A phenylalanine, set on a short helix between an isoleucine and a lysine, was the most distinctive residue of this site on the Immunity protein 35 domain-containing protein from Kitasatospora. The binder was an antibody Fv. All structures and binding effects were computed rather than measured, and may be mistaken.

Target: MLSRSEAHDRAKEFLDQHYVNDPMTIVLQPELTAEHDWAWAVRFDSQEHLDTGDIFKAPFNRLLIVPKDGSPVHLAPTGFTMDQTAHYLGTGEHPGQQTEG

Starting design: VH: EVQLQESGPSLVKPSQTLSLTCSVTGDSVSKKAWSWIRKFPGNKLEYMGYINSEGSAHYHPSLKSRISITRDTSKNQYYLQLNSVTTEDTATYYCARLDGEYWGQGTSVTVSS VL: DIVLTQSPATLSVTPGDSVSLSCRASQSISDFLHWYQQKSHESPRLLIKYAFLRLSGIPSRFSGSGSGTDFTLSINSVETEDFGMYFCQQMAKMQVTFGGGTKLEIK

Backbone model:
């Protein structure tokens, strides 16, 4: 199972490749990392947004999912609610559509 | 402590230009991005535009033909000009930091003959 | 323009009740949604940024949820100082827009 430190290393490797041709300066926010049962939730942003507060300089996605078992690092799905994201981080299961009550 | 304060006329005649100043203390106009927002009678908020840390201004398309947002970094101020006003421009005008954490107290502007 | 639809327009409650305020976006805005409170004769006050990040000094009874198009502001055990207008704002595009607001009032 990946440690917090190993999760940050994996996140940096992913982001370096994902943003290799993007002018944004991508930085981890390791103080915001959260541990979940099967994965680490790793936060990142652009230095340009952090320095100026200009949200139009931020990356659209700012959350990485780093599975503890070494499975591929991926960006958090953008359509999830906070509860769906927490469920996904807790179980590894994509939220199913429940019958609306 | 960051503080923003709007200043300018409370009454403007139709077809004239509305000019407002936002004075900023405790933060740097040159290093952040800054907005103008207005609230119409009936509690409807409209985002008018902003000026970024590089001095580039961006405007709501409905206002683009008659709005100007500028700054003077030596005075730590930024400005709103709205040309050719009508009674529909009667509102409370706010300056705010783009991130929404700091707002001025607002200034009431009436456009009337 | 991205349209933000807030519901209900008015919410009448007794202090101590728990409530949820809805904001729906006409297209995905990721988590670029902010919640403001505005009381009579005051400027808007930012409560929640990026859908769920509560600002320092905001009571823990306020929480935000949602991503994409559906967002909720929750207030657990409403207190008398909570009555007023609540607005959502999207900043996913440079054409920043506000919702029409929800008035939280005493029953």

Numbering runs sequentially along each chain, without an antibody scheme. Binder residues are marked heavy or light; all others, including that phenylalanine, Phe56, are the target's. The starting design, which could not be placed reliably on the target, was the first incumbent, or best design so far.

## Candidate 1

Heavy D99E was classified as strongly affinity-enhancing in the prediction, and was kept. A defined pose emerged, with heavy Glu99 in CDR-H3 hydrogen-bonding to His49 and the Ile55 backbone and resting against Gly53 and Ile55. The charge was unchanged, so glutamate's extra reach probably mattered.

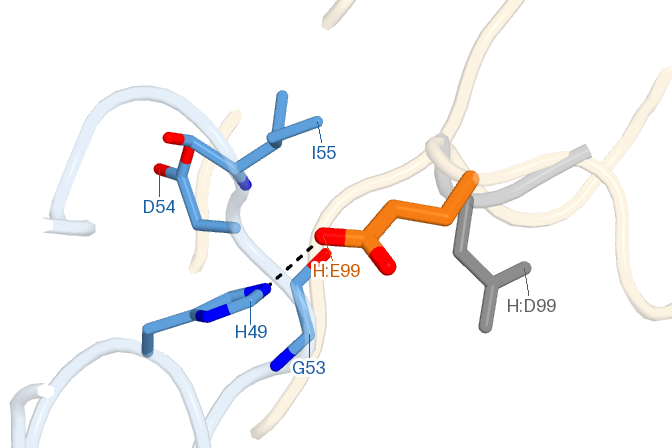
Heavy D99E near His49, Gly53, Asp54 and Ile55, with the old side chain gray, the new one orange and target residues blue. Dashes in these pictures mark polar contacts in a single prediction; some don't hold up in repeat predictions, and the text doesn't count them.

## Candidate 2

Had heavy Y50R with light M91F gone ahead, the incumbent would have been by far the better predicted binder. Heavy Tyr50 had lain against Phe56, and light Met91 against Ile55 and Phe56; the candidate had no reliable pose. A charge beside this hydrophobic pair may have been costly, although neither replacement was tested alone.

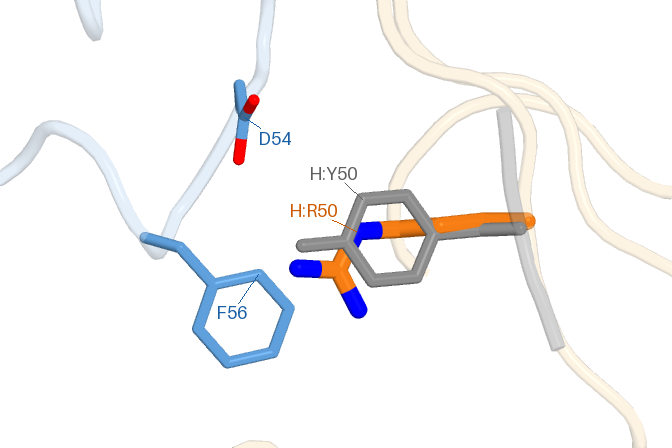
Heavy Y50R, overlaid on the earlier pose, near target Asp54 and Phe56.

## Candidate 3

The model said light S28D/M91F/V96S strengthened the interface, and all three were carried forward. In CDR-L1, light Ser28 had only grazed Gly79, whereas aspartate met Phe60 and hydrogen-bonded to Thr78. Light Phe91 retained methionine's partners, Ile55 and Phe56, and light Ser96 gave up a faint Phe56 contact. Light Phe52 moved from Met82 to Arg43. The new hydrogen bond and the aromatic ring were both plausible contributors.

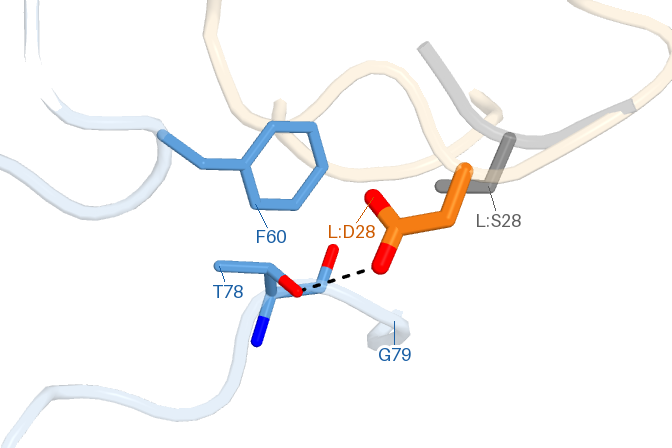
Light S28D beside target Phe60, Thr78 and Gly79.

## Candidate 4

Two reversions were made, heavy E99D and light F91M, and predicted binding declined. Light Met91 still reached Ile55 and Phe56, but heavy Asp99 lost glutamate's hydrogen bonds and merely brushed Gly53. This again suggested that the shorter acid fell short.

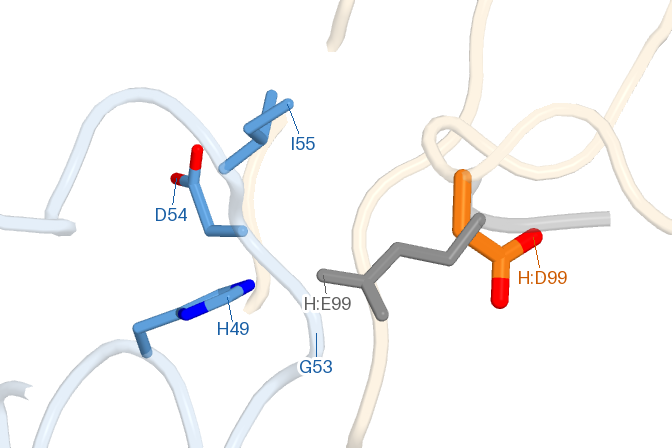
Heavy E99D among target His49, Gly53, Asp54 and Ile55.

## Candidate 5

With light K93R/M94G, the binder was expected to bind more avidly, and it became the incumbent. In CDR-L3, light Lys93 had skimmed Phe56, while arginine settled against Phe60. Light Gly94 surrendered most of methionine's contact with Phe56. Arginine's flat guanidinium group suits aromatic rings, and glycine may have eased the loop's shape, but their shares were not separated.

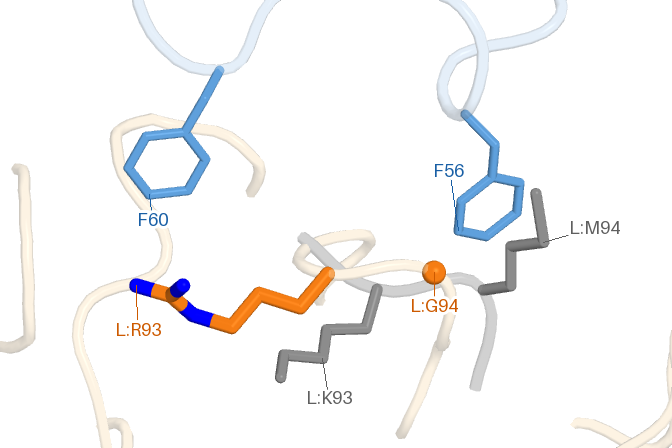
Light K93R/M94G near target Phe56 and Phe60, with the old binder overlaid on the new pose.

## Candidate 6

Heavy L98N was classed as affinity-reducing by the model. In CDR-H3, leucine had packed against Asp54 and Phe56; asparagine kept Phe56 and hydrogen-bonded to the Ile55 backbone. Light Phe32 gained Ala58, but heavy Lys32 lost its bond to the Asp51 backbone and heavy Ser53 left Thr52. In this setting, the new bond apparently did not repay the losses.

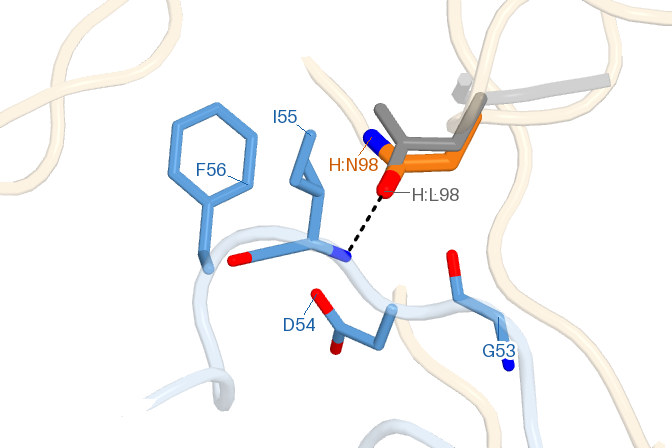
Heavy L98N beside target Gly53, Asp54, Ile55 and Phe56.

## Candidate 7

Against light F91I, the incumbent remained the better predicted binder. Phenylalanine had spanned Ile55 and Phe56, whereas isoleucine reached only Ile55. Heavy Leu98 also lost its packing with Phe56, and heavy Glu99 with Ile55, though light Leu53 picked up target Leu32. The smaller, branched side chain probably filled the space between the chains less well.

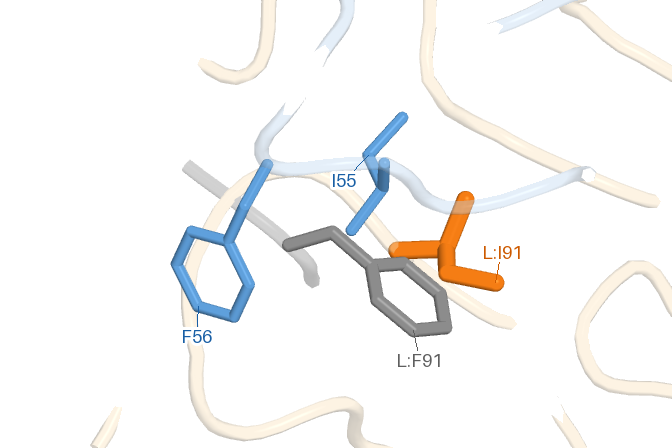
Light F91I next to target Ile55 and Phe56.

## Candidate 8

The model said light S30T left the interface about as strong, so serine stayed. Both side chains touched Phe60 and hydrogen-bonded to its backbone, consistent with their shared hydroxyl. Threonine added contact with Thr78, perhaps offset by the loss of the backbone bond between light Gly68 and Thr78.

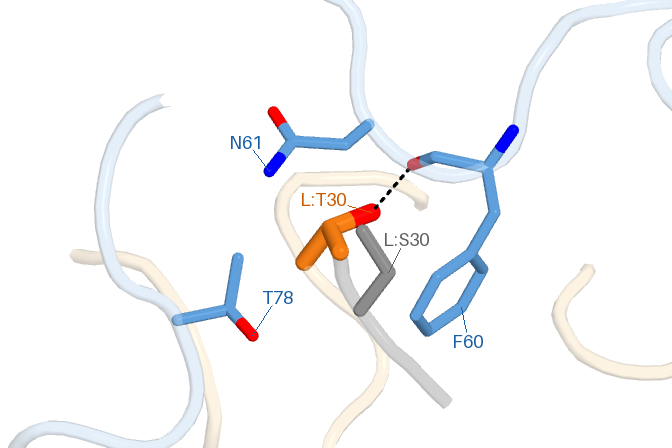
Light S30T near target Phe60, Asn61 and Thr78.

## Candidate 9

Heavy E54D and light S30A were introduced, and the computed outcome was a decline in binding. Shortening heavy Glu54 in CDR-H2 broke its salt bridge with Lys57. Light Ala30 lay against Phe60 and Thr78 but lacked the hydroxyl for bonding to the Phe60 backbone. Either polar loss could have outweighed new packing elsewhere on Ile55 and Ala58.

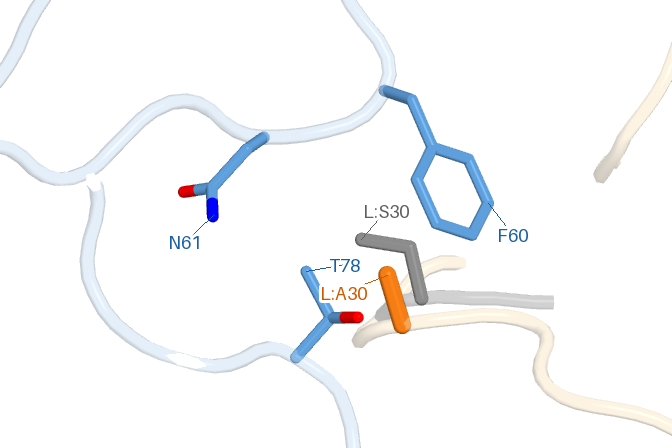
Light S30A near target Phe60, Asn61 and Thr78.

## Candidate 10

With heavy S53T and light H34R, the binder was predicted to bind far less avidly. Heavy 53 still touched Thr52 and light 34 still scarcely reached Ile55, so their own contacts did not explain the drop. In CDR-H1, heavy Lys32 lost Asp51 and Thr52 and heavy Ala33 lost Asp54, suggesting an indirect disturbance.

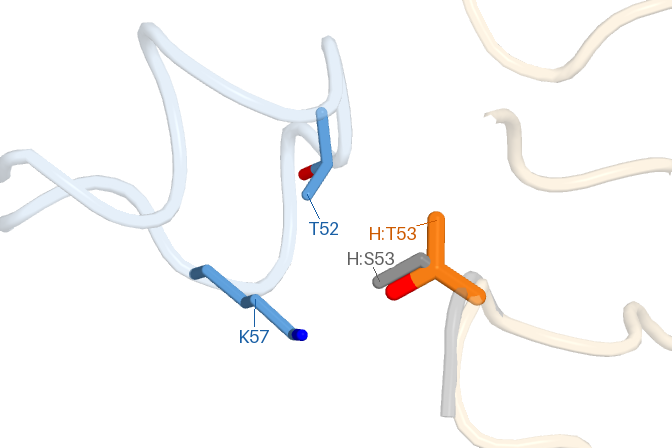
Heavy S53T with target Thr52 and Lys57.

## Candidate 11

Light S30E/Y50M/R93S was predicted to be strongly affinity-reducing, and no dependable pose remained. In CDR-L2, light Tyr50 had hydrogen-bonded to His49 and packed against His49, Ile55 and Arg62, a double role ill suited to methionine. Light Ser30 and light Arg93 had both engaged Phe60, so the damage may have been shared.

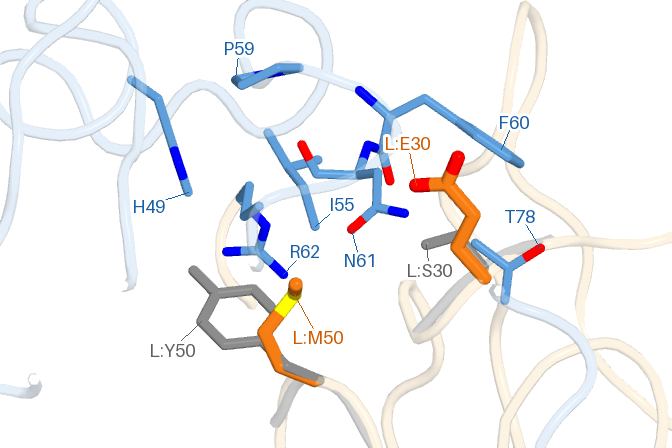
Light S30E/Y50M, overlaid on the earlier pose, near target His49, Ile55, Phe60, Arg62 and Thr78.

## Candidate 12

Had heavy A33I/S53N with light F32V been adopted, it would have displaced a much better predicted binder. Heavy Ile33 added Thr52 to its Asp54 contact, while heavy Asn53 nearly lost Thr52. Light Val32 met Ile55 instead of phenylalanine's partners, Phe60 and Arg62. Polar links to Asp51, Lys57 and the Thr78 backbone disappeared, suggesting a poorer fit across both chains.

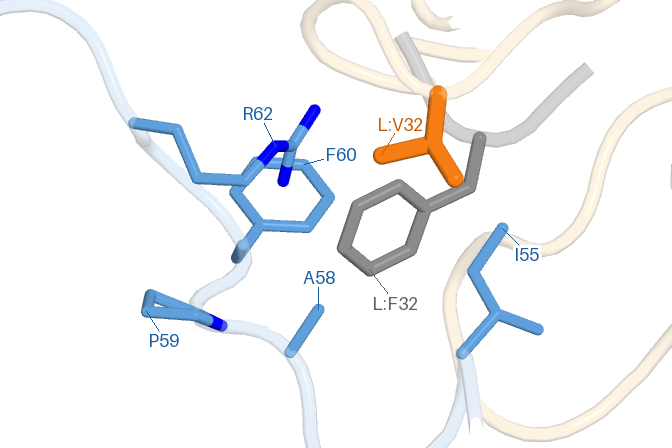
Light F32V among target Ile55, Ala58, Pro59, Phe60 and Arg62.

## Candidate 13

According to the model, light I29Y/S30M/F91I greatly weakened the interface. Light Tyr29 made fuller contact with Phe60, and light Ile91 here retained Ile55 and Phe56. However, light Met30 lost serine's hold on Phe60, light Asp28 let go of Phe60 and Thr78, and light Gly68 lost its Thr78 bond. Added bulk in CDR-L1 probably disrupted this network.

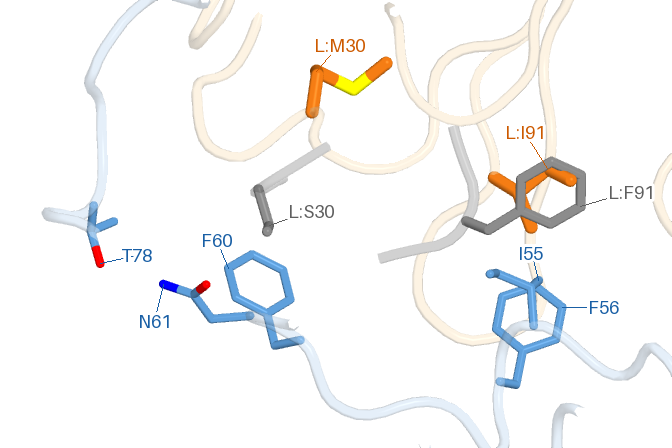
Light S30M/F91I with target Ile55, Phe56, Phe60 and Thr78.

## Candidate 14

The binder received heavy E99L and light Y50K, and predicted binding fell steeply. Both original residues had hydrogen-bonded to His49 and touched Ile55; the candidate could not be placed with confidence. Leucine's side chain cannot hydrogen-bond, and lysine would bring positive charge near Arg62, so either could have been responsible.

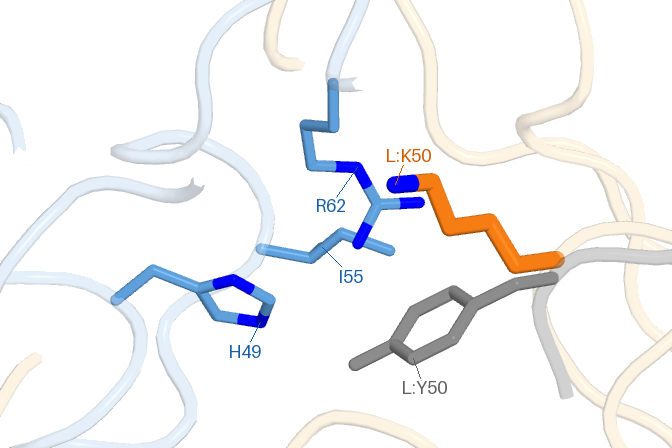
Light Y50K, overlaid on the earlier pose, near target His49, Ile55 and Arg62.

## Candidate 15

With heavy Y50K/S53Q/E54Q, much weaker binding was expected, and the pose became uncertain. These CDR-H2 positions had contacted Phe56, Thr52 and Lys57, respectively. As in candidate 2, a positive side chain replaced the ring beside Phe56, a plausible liability, though glutamine also removed the charge that had paired with Lys57.

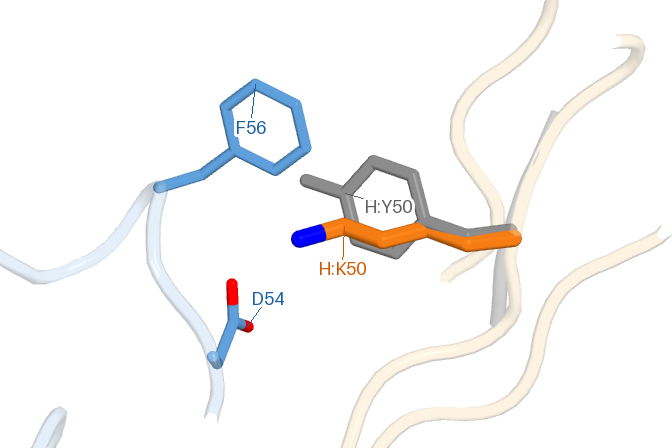
Heavy Y50K, overlaid on the earlier pose, near target Asp54 and Phe56.

## Candidate 16

Heavy L98N with light F32L was computed to be affinity-enhancing, and both were kept. Heavy Asn98 gave up leucine's Phe56 contact but hydrogen-bonded to Asp54 and the Ile55 backbone. Light Leu32 retained Phe60 and released Arg62. Heavy Tyr47 and light Ser96 closed on Phe56, while heavy Lys32 lost Asp51, heavy Ser53 lost Thr52 and heavy Glu54 lost Lys57.

Heavy L98N alone had lowered predicted binding. The smaller light Leu32 may have let asparagine seat differently, but light F32L was never tried alone.

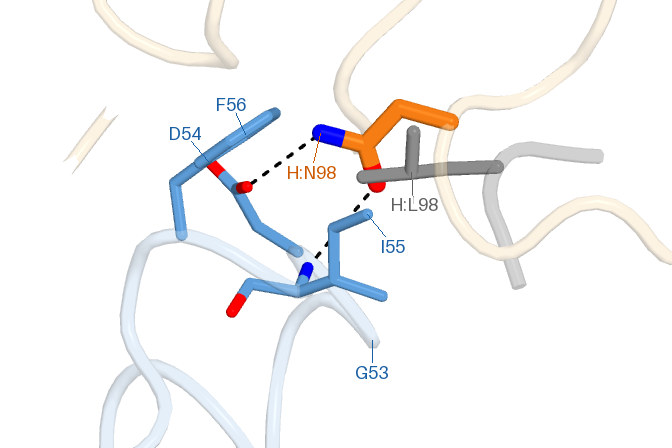
Heavy L98N beside target Gly53, Asp54, Ile55 and Phe56.

## Candidate 17

Set against light L32V/F91Y/S96Q, the incumbent was the far better predicted binder. The pose shifted: light 32 traded Phe60 for Arg62, light Tyr91 left Phe56 and hydrogen-bonded to His49, and light 96 moved from Phe56 to Ile55. Heavy Tyr47 also lost Phe56. New hydrogen bonds apparently could not compensate for reduced packing around the target's phenylalanines.

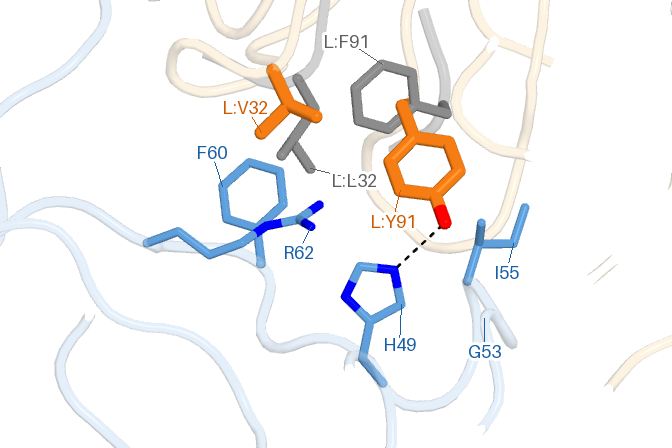
Light L32V/F91Y near target His49, Ile55, Phe60 and Arg62, with the old binder overlaid on the new pose.

## What the predictions favored

Candidate 16 was the best design, with far better predicted binding than the start. It carried heavy L98N/D99E and light S28D/F32L/M91F/K93R/M94G/V96S.

Final design: VH: EVQLQESGPSLVKPSQTLSLTCSVTGDSVSKKAWSWIRKFPGNKLEYMGYINSEGSAHYHPSLKSRISITRDTSKNQYYLQLNSVTTEDTATYYCARNEGEYWGQGTSVTVSS VL: DIVLTQSPATLSVTPGDSVSLSCRASQDISDLLHWYQQKSHESPRLLIKYAFLRLSGIPSRFSGSGSGTDFTLSINSVETEDFGMYFCQQFARGQSTFGGGTKLEIK

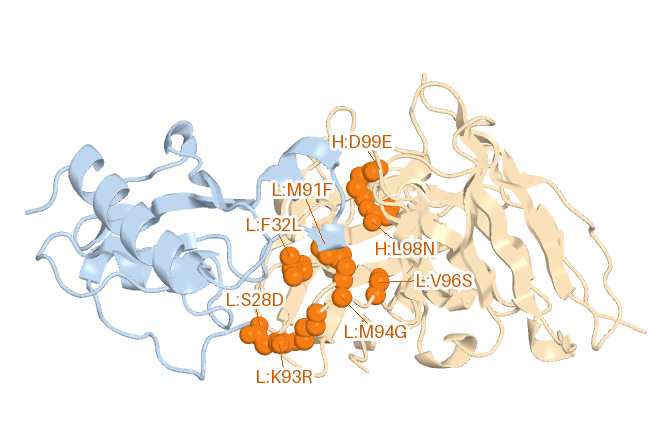
The final complex, with the target pale blue, the binder pale orange and side chains that differ from the start as orange spheres.

The predictions favored enclosing both target phenylalanines. Phe56 was met by aromatic heavy Tyr47, heavy Tyr50 and light Phe91, plus small light Ser96; at light 91, phenylalanine beat isoleucine in isolation. Phe60 was surrounded by light-chain Asp28, Ser30, Leu32, Ala92 and Arg93.

Around that core, they favored polar partners: a small hydroxyl at light 30 for the Phe60 backbone, light Asp28 for Thr78, light Tyr50 for His49, and heavy Asn98 for Asp54 when accompanied by light Leu32. Light Asp31 paired with Arg62 but was never varied. Glutamate was preferred to aspartate at heavy 99, although it was not among the final design's contacts.

The changes to avoid, mostly inferred from combined replacements, were positive charge at heavy 50, light 50 or light 34, long or hydroxyl-free side chains at light 30, valine at light 32, and hydrogen bonds gained by uncovering Phe56.